# A nanobody against a bacterial DUF2993 domain-containing protein

The target, a DUF2993 domain-containing protein from bacteria: MGFVKELKVGAVEAVFRNVELDFGLVVESFEIRGSGATVDLKSGGLQLPSPGHAKAVVTEGAIQALLTKQAPAQVRDFSVQISGGLIYVEAKAQVVVTIPVKAVCTIEIRDGKRLEVVLKQADVLGGAAKNLIESQLDKINPIFDVADLPIEVNLLSVEADGGRVVVLGDVVGVRR

The starting nanobody, numbered sequentially along the chain: EVQLVESGGGLVQAGGSLRLSCVASGITVEKNVMAWYRQPPGNERDWVATIVGDNLKYADSVKGRFTVSRDNAKNTLYLQMNSLEPEDTATYYCWDYNNEIWGQGTLVTVSS

Folding the sequences together gives this model.
């Protein structure tokens, strides 16, 4: 074993940058902050403080890249703007002719666990284009699921402004 | 022609309340993405609140203190501001996303 079997830590701060999720979304930064932790030197395990705080930041460029990567060939030239609590998406859909598409979306927390992009308004001249947007959203939602993390997080709030989405949550435990 | 006219600004003591109005013409407020923004003296315009359909979104700095609403019969957007702080001092603007139209603004001054 050894003389010291565990370490007690007064504070934990971790910052991860450019975190690539399995489906291709890049999280610009992910921060965890907490007070009190125990490191088990025998197993090498870390027990994080509970409760703690988590913050994730996703840029409009990351969402644009995700949409572009997942889009069918008929939809291209994505432009994403994040402002005023909303996500504005523009693209070009090639059906018979090229049609400009504009969409207004919200970002919502589901069950404290998942983030989803939800269509609120679309260009009325783009009826077929609306179906394409909704189909694309079905492919990418949820854009984030806390079940995929090695820590237990409850999502508390999301703010979409200034070209980015900021998600706040509580760290309620560590998954084993 | 689309017009947005804000009113209800003025001088108020910290801790006080004000209700701003934005009367719209040439559009239907209920159908559009409508927002409130504010510009503090010498600073950039900051987002305050957005209403789209039944969905309400607020900047973190005003959550719990400000409430956006609309009166469809009067085609008017409201911003109820409670527990005002000196940092809330700004010119407040109504914004119609769909037509990209700003109102002329209404000044709110919060004294300490």
């Amino acid at each position: 074993m050894g003389f010291v079997k565990e370490l007690k830590v007064g504070a934990v701060e971790a910052v991860f940058r450019n975190v690539e999720l399995d489906f291709g979304l890049v999280v610009e930064s992910f921060e965890i902050r907490g007070s009190g932790a125990t490191v088990d030197l025998k197993s090498g395990g870390l027990q994080l403080p509970s409760p703690g705080h988590a913050k994730a930041v996703v840029t409009e460029g990351a969402i644009q890249a995700l949409l572009t990567k997942q889009a069918p060939a008929q939809v291209r030239d994505f432009s994403v703007q994040i402002s005023g609590g909303l996500i504005y998406v523009e693209a070009k859909a090639q059906v018979v002719v090229t049609i400009p598409v504009k969409a207004v979306c919200t970002i919502e927390i589901r069950d404290g666990k998942r983030l989803e992009v939800v269509l609120k308004q679309a260009d009325v001249l783009g009826g077929a284009a609306k179906n394409l947007i909704e189909s694309q959203l079905d492919k990418i939602n949820p854009i984030f699921d806390v079940a995929d993390l090695p820590i237990e997080v409850n999502l508390l709030s999301v703010e979409a402004d200034g070209g980015r989405v900021v998600v706040l949550g509580d760290v309620v435990g560590v998954r084993r | 022609e689309v017009q947005l006219v804000e009113s209800g600004g003025g001088l108020v003591q910290a801790g006080g309340s004000l209700r701003l109005s934005c009367v719209a013409s040439g559009i239907t407020v209920e159908k559009n993405v409508m927002a409130w923004y504010r510009q503090p003296p010498g600073n950039e315009r900051d987002w305050v609140a957005t209403i789209v359909g039944d969905n309400l979104k607020y900047a973190d700095s005003v959550k719990g203190r400000f409430t956006v609403s609309r009166d469809n019969a009067k085609n008017t957007l409201y911003l109820q501001m409670n527990s005002l702080e000196p940092e809330d001092t700004a010119t407040y603007y109504c914004w119609d996303y769909n037509n990209e139209i700003w109102g002329q603004g209404t000044l709110v001054t919060v004294s300490s």

All structures and changes in binding described here are computational predictions, not measurements.

## The CDR loops near target Lys120, Gln121 and Tyr88

The first variant combined E30S in the nanobody's CDR1 with G53L and N55F in CDR2, and the model judged it less likely to bind than the starting design. It could not be placed on the target with confidence. Of the original residues, only Asn55 had a steady contact, resting against target Lys120. A bulky aromatic ring may fit poorly beside that lysine, and leucine would restrict a backbone that Gly53 left flexible, but these effects could not be separated.

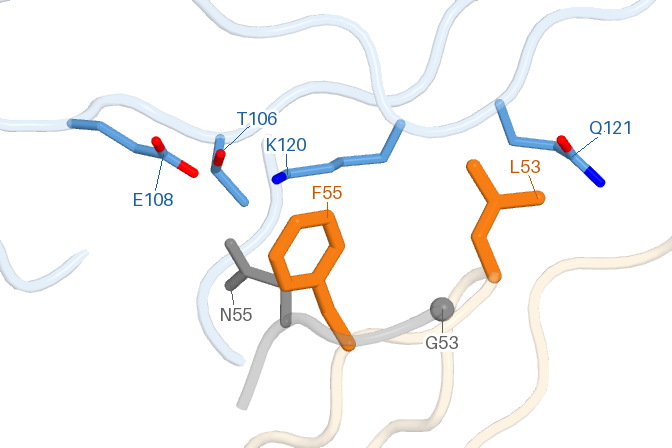
N55F and G53L with target Thr106, Glu108, Lys120 and Gln121, showing old side chains in gray, new ones in orange and target residues in blue. Each close-up shows one of several predicted models, with close polar atoms joined by dashes; only those that persist from model to model count as bonds in the text.

N98H, in CDR3, left the predicted likelihood of binding about the same. The nanobody's Asn98 had hydrogen-bonded to target Gln121, and histidine, which can also donate or accept hydrogen bonds, did likewise. Elsewhere, a backbone hydrogen bond between framework Asp60 and target Glu159 disappeared at no evident net cost. The starting design stayed in place.

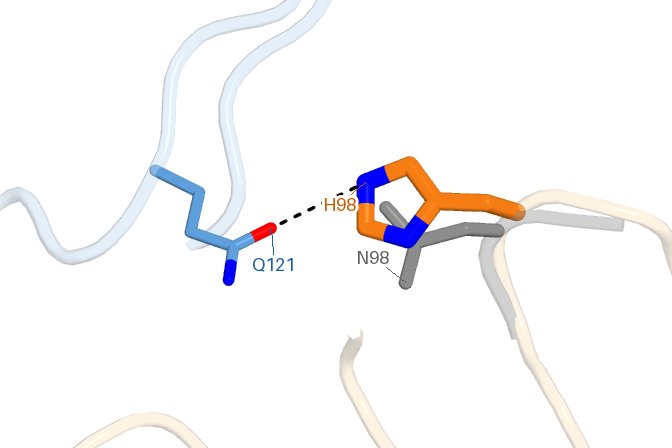
N98H with target Gln121.

With G53L in CDR2 and Y97E and N99H in CDR3, the nanobody became far less likely to bind, by the model, and had no reliable pose. Its Tyr97 had lain against target Tyr88, whereas Gly53 and Asn99 had no consistent partners. Glutamate put a negative charge where an aromatic ring had met another, which may have been unfavorable. However, G53L was common to this variant and the first, so it was also a suspect.

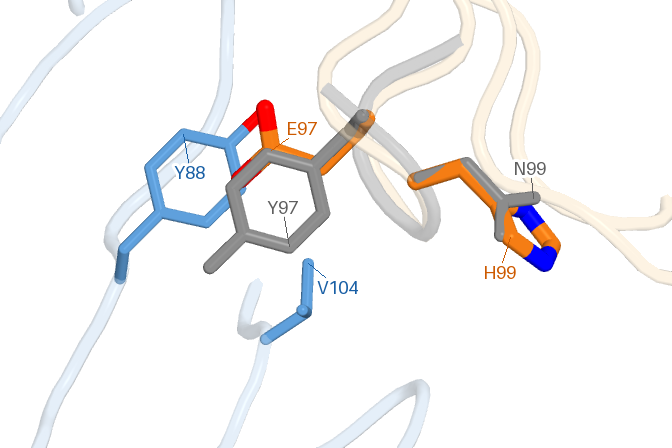
Y97E and N99H overlaid on the earlier design's pose, with target Tyr88 and Val104.

## CDR2 near target Glu159 and Glu108

A59G, in CDR2, made binding more likely by the model and gave a new best design so far. The nanobody's Ala59 had only grazed target Glu159, and glycine had no steady contact there. The backbone hydrogen bond from neighboring Asp60 to target Glu159 was lost as well, so the contacts do not explain the gain. Glycine's flexibility may have let this stretch settle more comfortably.

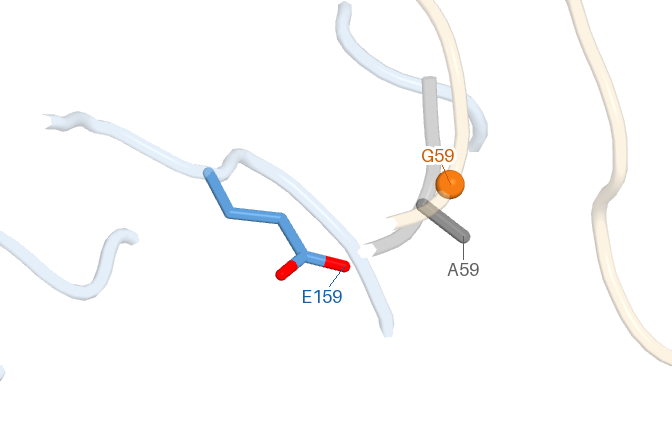
A59G with target Glu159.

Next came N55F alone, which the model found far less likely to bind. In the best design so far, Asn55 hydrogen-bonded to target Glu108 and leaned on target Lys120; with phenylalanine, no dependable pose emerged. This single mutation suggests that the space beside these charged residues suits a small polar group. A phenyl ring takes more room and cannot replace the amide's hydrogen bond.

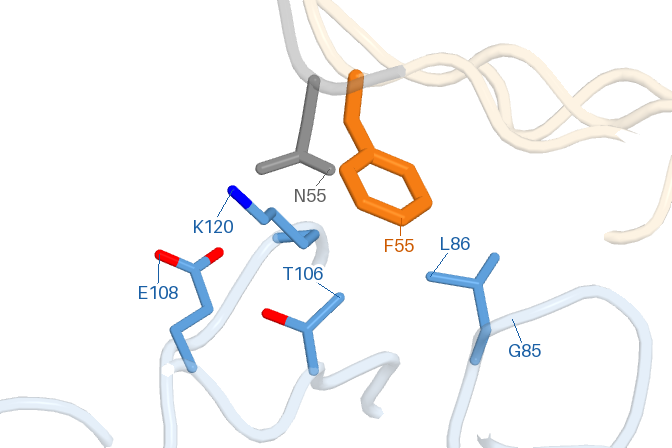
N55F with target Gly85, Leu86, Thr106, Glu108 and Lys120.

The combination of L56T and Y58D in CDR2 with N99H in CDR3 also lowered the predicted likelihood of binding sharply. None of these positions held a steady contact with the target before or after, so the contacts offer no explanation. Residues away from the interface can still shape the loops that form it, and such an indirect effect is one possibility.

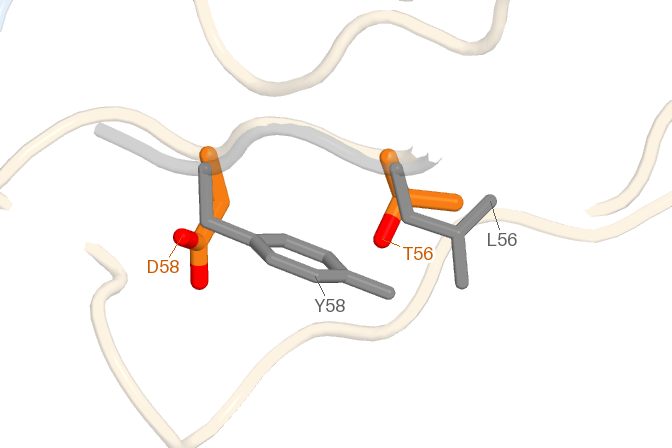
Y58D and L56T, with no target residue close enough to be drawn.

## The surface around target Gly84 and Leu86

A variant carrying T50V and K57G in CDR2 and Y97K in CDR3 was far less likely to bind, according to the model, which found no convincing placement for it. The nanobody's Thr50 had hydrogen-bonded to the backbone of target Gly84 while packing against target Leu86. Lys57 had stretched over target Gly85 and Thr106 to form a salt bridge with target Glu108, and Tyr97 had rested on target Tyr88 and Val104. Valine keeps threonine's shape but lacks its hydroxyl, while glycine removes both the reach and the charge of lysine. Either loss could be costly, although neither was isolated from the other or from Y97K.

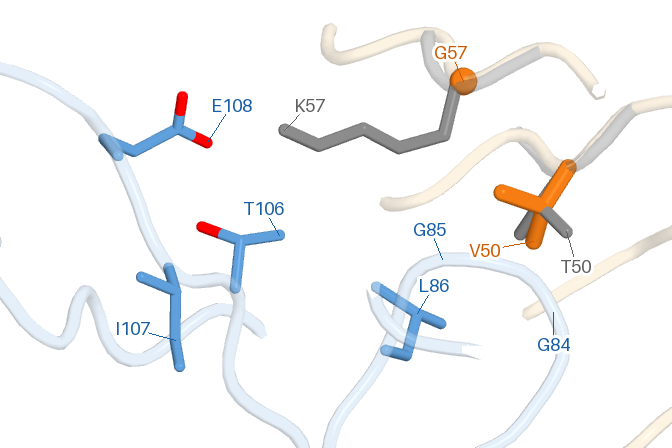
K57G and T50V overlaid on the earlier design's pose, with target Gly84, Gly85, Leu86, Thr106, Ile107 and Glu108.

Combining V33I in CDR1 with T50S and K57G likewise made binding much less likely in the model, again without a trustworthy pose. The nanobody's Val33 had sat against target Val104, and isoleucine added bulk there. Serine preserved the hydroxyl at position 50 but gave up a methyl group that may help threonine pack on target Leu86. The repeated removal of Lys57 made its salt bridge a plausible common cause, without establishing it.

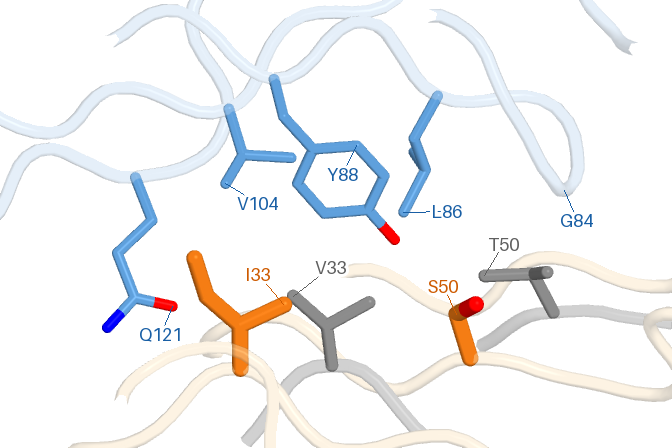
V33I and T50S with target Gly84, Leu86, Tyr88, Val104 and Gln121.

V52A, a lone mutation in CDR2, brought a large drop in the predicted likelihood of binding. The nanobody's Val52 had packed against target Leu86, and the alanine variant could not be positioned reliably. Alanine is still nonpolar, so the loss probably came from size and shape: valine's branched side chain fills space that a single methyl group leaves empty.

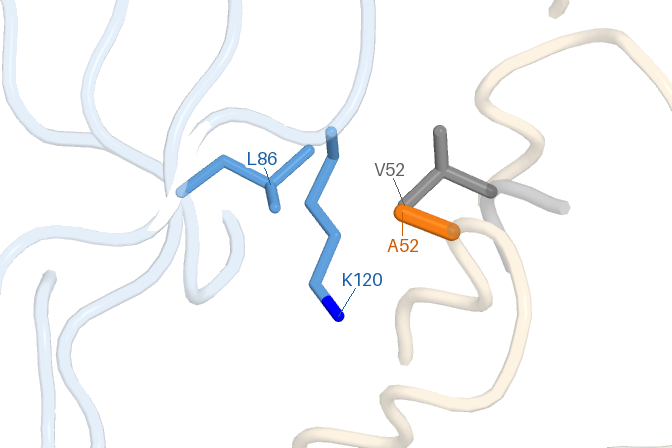
V52A with target Leu86 and Lys120.

## CDR1 and CDR2 beside target Lys120 and Gln121

K31D in CDR1, N55S in CDR2 and Y97R in CDR3 together made the nanobody more likely to bind, by the model, and this became the best design so far. Asp31 kept the backbone hydrogen bond that Lys31 had made to target Gln121, consistent with an interaction that needs no particular side chain. Ser55 hydrogen-bonded to target Lys120, replacing asparagine's packing there and its bond to target Glu108. Arg97 still lay against target Tyr88 but no longer against Val104.

Elsewhere, the nanobody's Val33 came to pack on target Leu86, and Asp60 regained its backbone hydrogen bond to target Glu159. Serine's small hydroxyl group seems well suited to a lysine partner, but the gain belongs to the three mutations as a set.

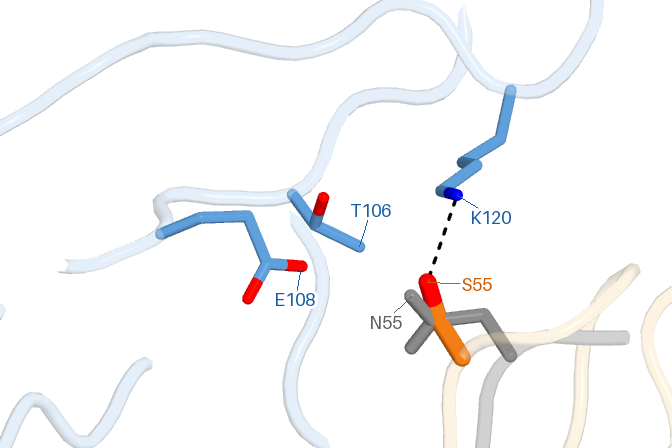
N55S with target Thr106, Glu108 and Lys120.

The model rated the next variant, N32V and V33G in CDR1 with S55G in CDR2, far less likely to bind, and settled on no clear pose. The nanobody's Asn32 had only brushed target Gln121, but Val33 had packed on target Leu86 and Ser55 had bonded to target Lys120. The glycines removed a hydrophobic contact and a hydrogen-bonding group while loosening both loops, any of which could have contributed.

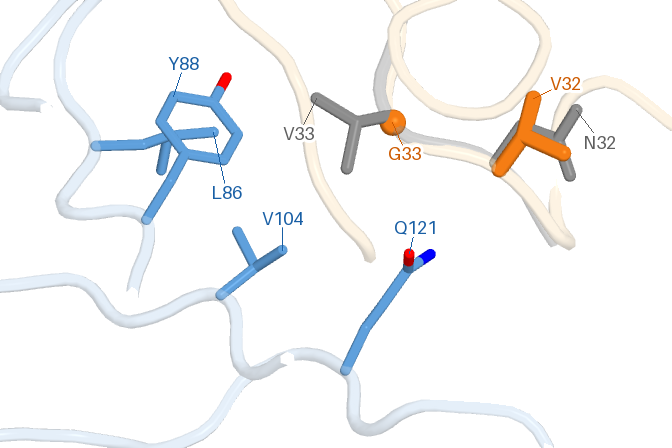
V33G and N32V overlaid on the earlier design's pose, with target Leu86, Tyr88, Val104 and Gln121.

D31Y in CDR1, together with V52D and G59D in CDR2, also left binding far less likely by the model, with the placement uncertain. Asp31 had supplied the backbone bond to target Gln121, Val52 now lay against target Lys120, and Gly59 just reached target Glu159. An aspartate near a lysine might look attractive, but at position 52 it replaced a nonpolar packing group with a charge that is costly to bury. Asp59 may also have been repelled by target Glu159, and tyrosine added considerable bulk at position 31. The individual effects remain unknown.

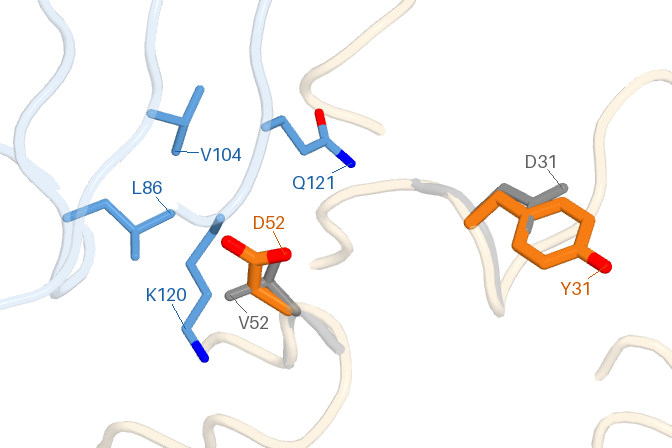
V52D and D31Y overlaid on the earlier design's pose, with target Leu86, Val104, Lys120 and Gln121.

V52A was then made on the best design so far, and the predicted chance of binding fell steeply. As before, the alanine variant had no secure pose. The valine's partner this time had been target Lys120 rather than Leu86, which suggests that its bulk mattered whichever neighbor it leaned on. A lysine's long hydrocarbon stem can serve as a packing surface too.

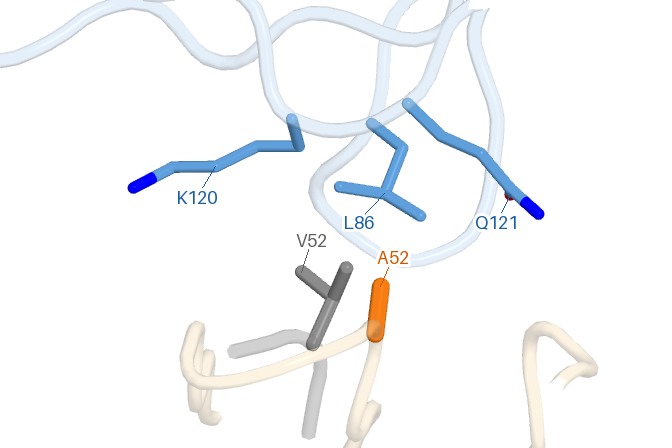
V52A with target Leu86, Lys120 and Gln121.

With S55F alone, the nanobody was far less likely to bind in the model's estimation. The hydroxyl that had bonded to target Lys120 was gone, and no credible pose remained. Phenylalanine had now been unfavorable in place of both asparagine and serine, supporting the inference that position 55 needs something compact and polar.

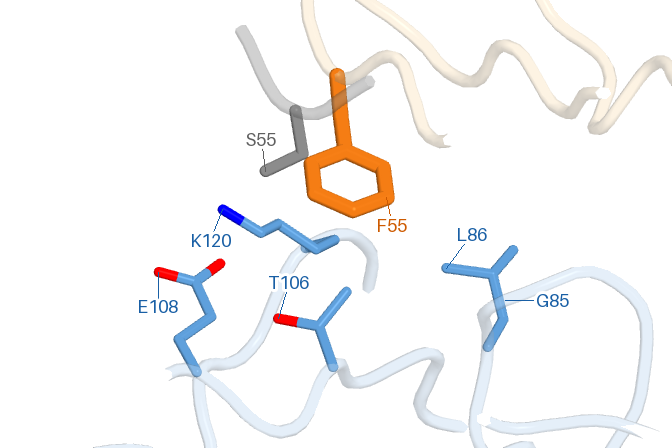
S55F with target Gly85, Leu86, Thr106, Glu108 and Lys120.

## Target Tyr88, Glu159 and the Gly84 loop

R97K, in CDR3, made no appreciable difference to the modelled likelihood of binding, and arginine was retained. Lysine packed against target Tyr88 as arginine had, presumably because both offer a long, flexible chain with a positive tip. Its acceptance here suggests that the earlier variant containing Y97K suffered mainly from T50V or K57G, although the background differed.

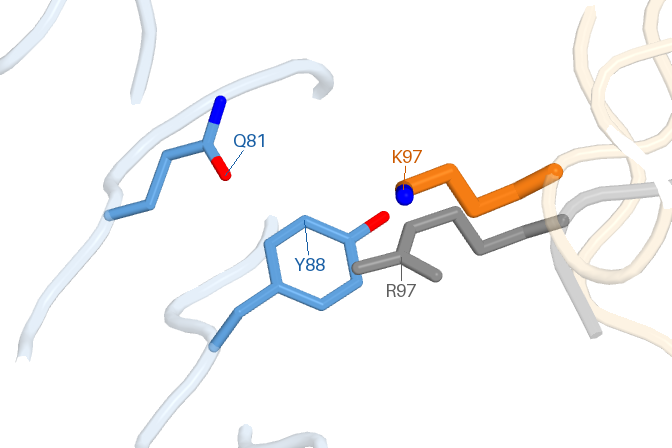
R97K with target Gln81 and Tyr88.

A variant with D31L in CDR1 and T50E and G59A in CDR2 proved much less likely to bind, by the model, and could not be reliably placed. Leucine could in principle keep position 31's backbone bond to target Gln121, and alanine merely restored the starting residue near target Glu159. T50E is therefore the leading suspect, though not an isolated one. It put a longer, charged side chain where threonine had fitted against target Gly84 and Leu86.

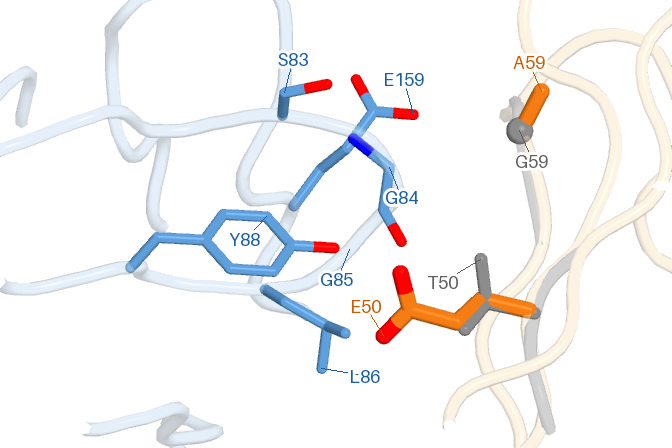
T50E and G59A overlaid on the earlier design's pose, with target Ser83, Gly84, Gly85, Leu86, Tyr88 and Glu159.

Y58G and G59S in CDR2, with R97S in CDR3, raised the predicted likelihood of binding and were carried forward as the best design so far. Ser97 hydrogen-bonded to target Tyr88, where arginine had only packed. Gly58 lost tyrosine's glancing contact with target Glu159, while Ser59 touched that residue as lightly as glycine had. The new hydrogen bond is an appealing explanation, but a change in CDR2's flexibility could also have contributed.

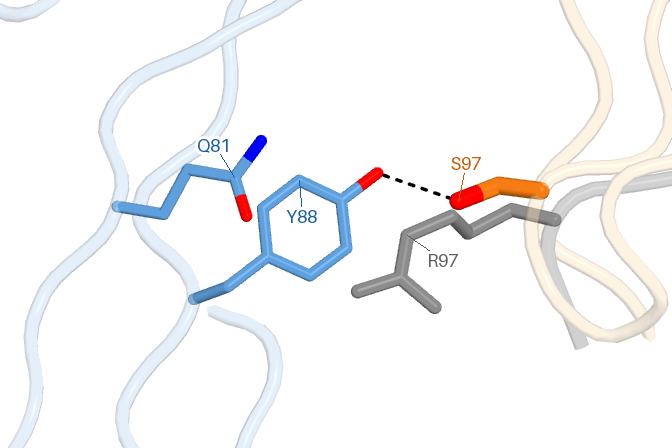
R97S with target Gln81 and Tyr88.

T50K, on its own in CDR2, made the nanobody far less likely to bind according to the model, leaving its pose unresolved. Thr50 had still been bonding to the backbone of target Gly84 and packing on target Leu86. Lysine can donate hydrogen bonds, but it is probably too long and too highly charged for this close fit. Every variant that replaced Thr50 had fared much worse, and here no other mutation could be responsible.

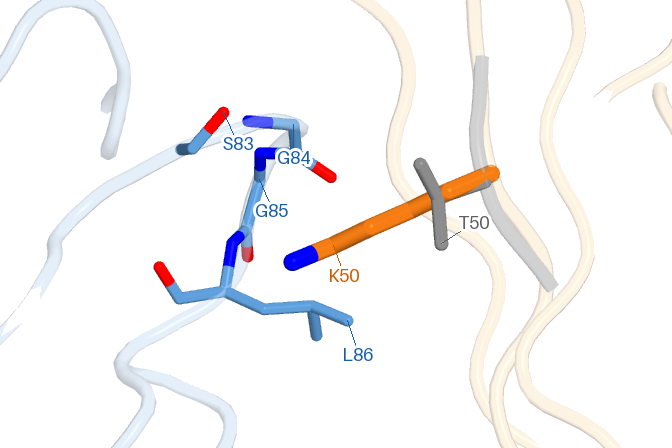
T50K overlaid on the earlier design's pose, with target Ser83, Gly84, Gly85 and Leu86.

## The whole interface

The best design overall carried K31D, N55S, Y58G, A59S and Y97S relative to the start. By the model, it was far more likely to bind than the starting nanobody, and its interface was predicted with confidence.

Its sequence: EVQLVESGGGLVQAGGSLRLSCVASGITVEDNVMAWYRQPPGNERDWVATIVGDSLKGSDSVKGRFTVSRDNAKNTLYLQMNSLEPEDTATYYCWDSNNEIWGQGTLVTVSS

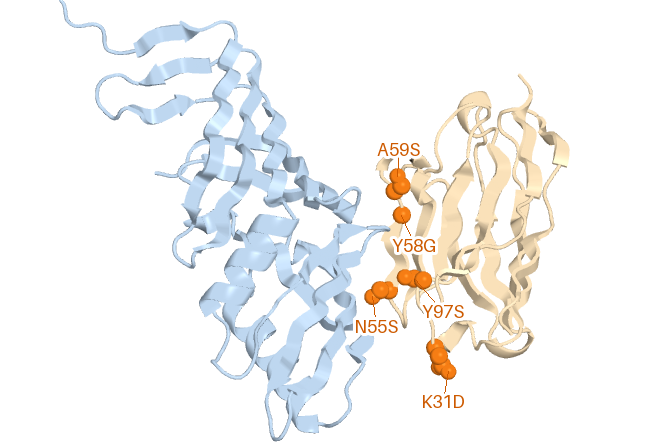
The whole final complex, with the target in pale blue, the nanobody in pale orange and side chains that differ from the start as orange spheres.

The predictions favor a close fit around target Gly84, Gly85 and Leu86. Framework Trp47, which was never mutated, covered both glycines and target Glu159 and Asp161, and hydrogen-bonded to the Gly84 backbone. Position 50 appears to need threonine's compact pairing of hydroxyl and methyl groups. Valine is favored at 52, where it finally packed on target Lys120 and Gln121, and Val33 supplied further nonpolar packing on target Leu86.

Around this core, the predictions favor well-placed polar groups. These include a small serine or asparagine at 55 beside target Lys120, and asparagine or histidine at 98 for target Gln121, which also bonded to the backbone at 31. Lys57 formed a salt bridge with target Glu108 and a hydrogen bond to the backbone of target Ile107, though it was never tested alone. Position 97 accepted tyrosine, arginine, lysine or serine against target Tyr88, and the better designs had glycine or serine at 59, near target Glu159.

The clearest things to avoid, by these predictions, are lysine at 50, alanine at 52 and phenylalanine at 55. Removing Lys57 or Val33, or placing acidic residues at 50, 52 or 59, also looks risky, although that evidence came only from combined mutations.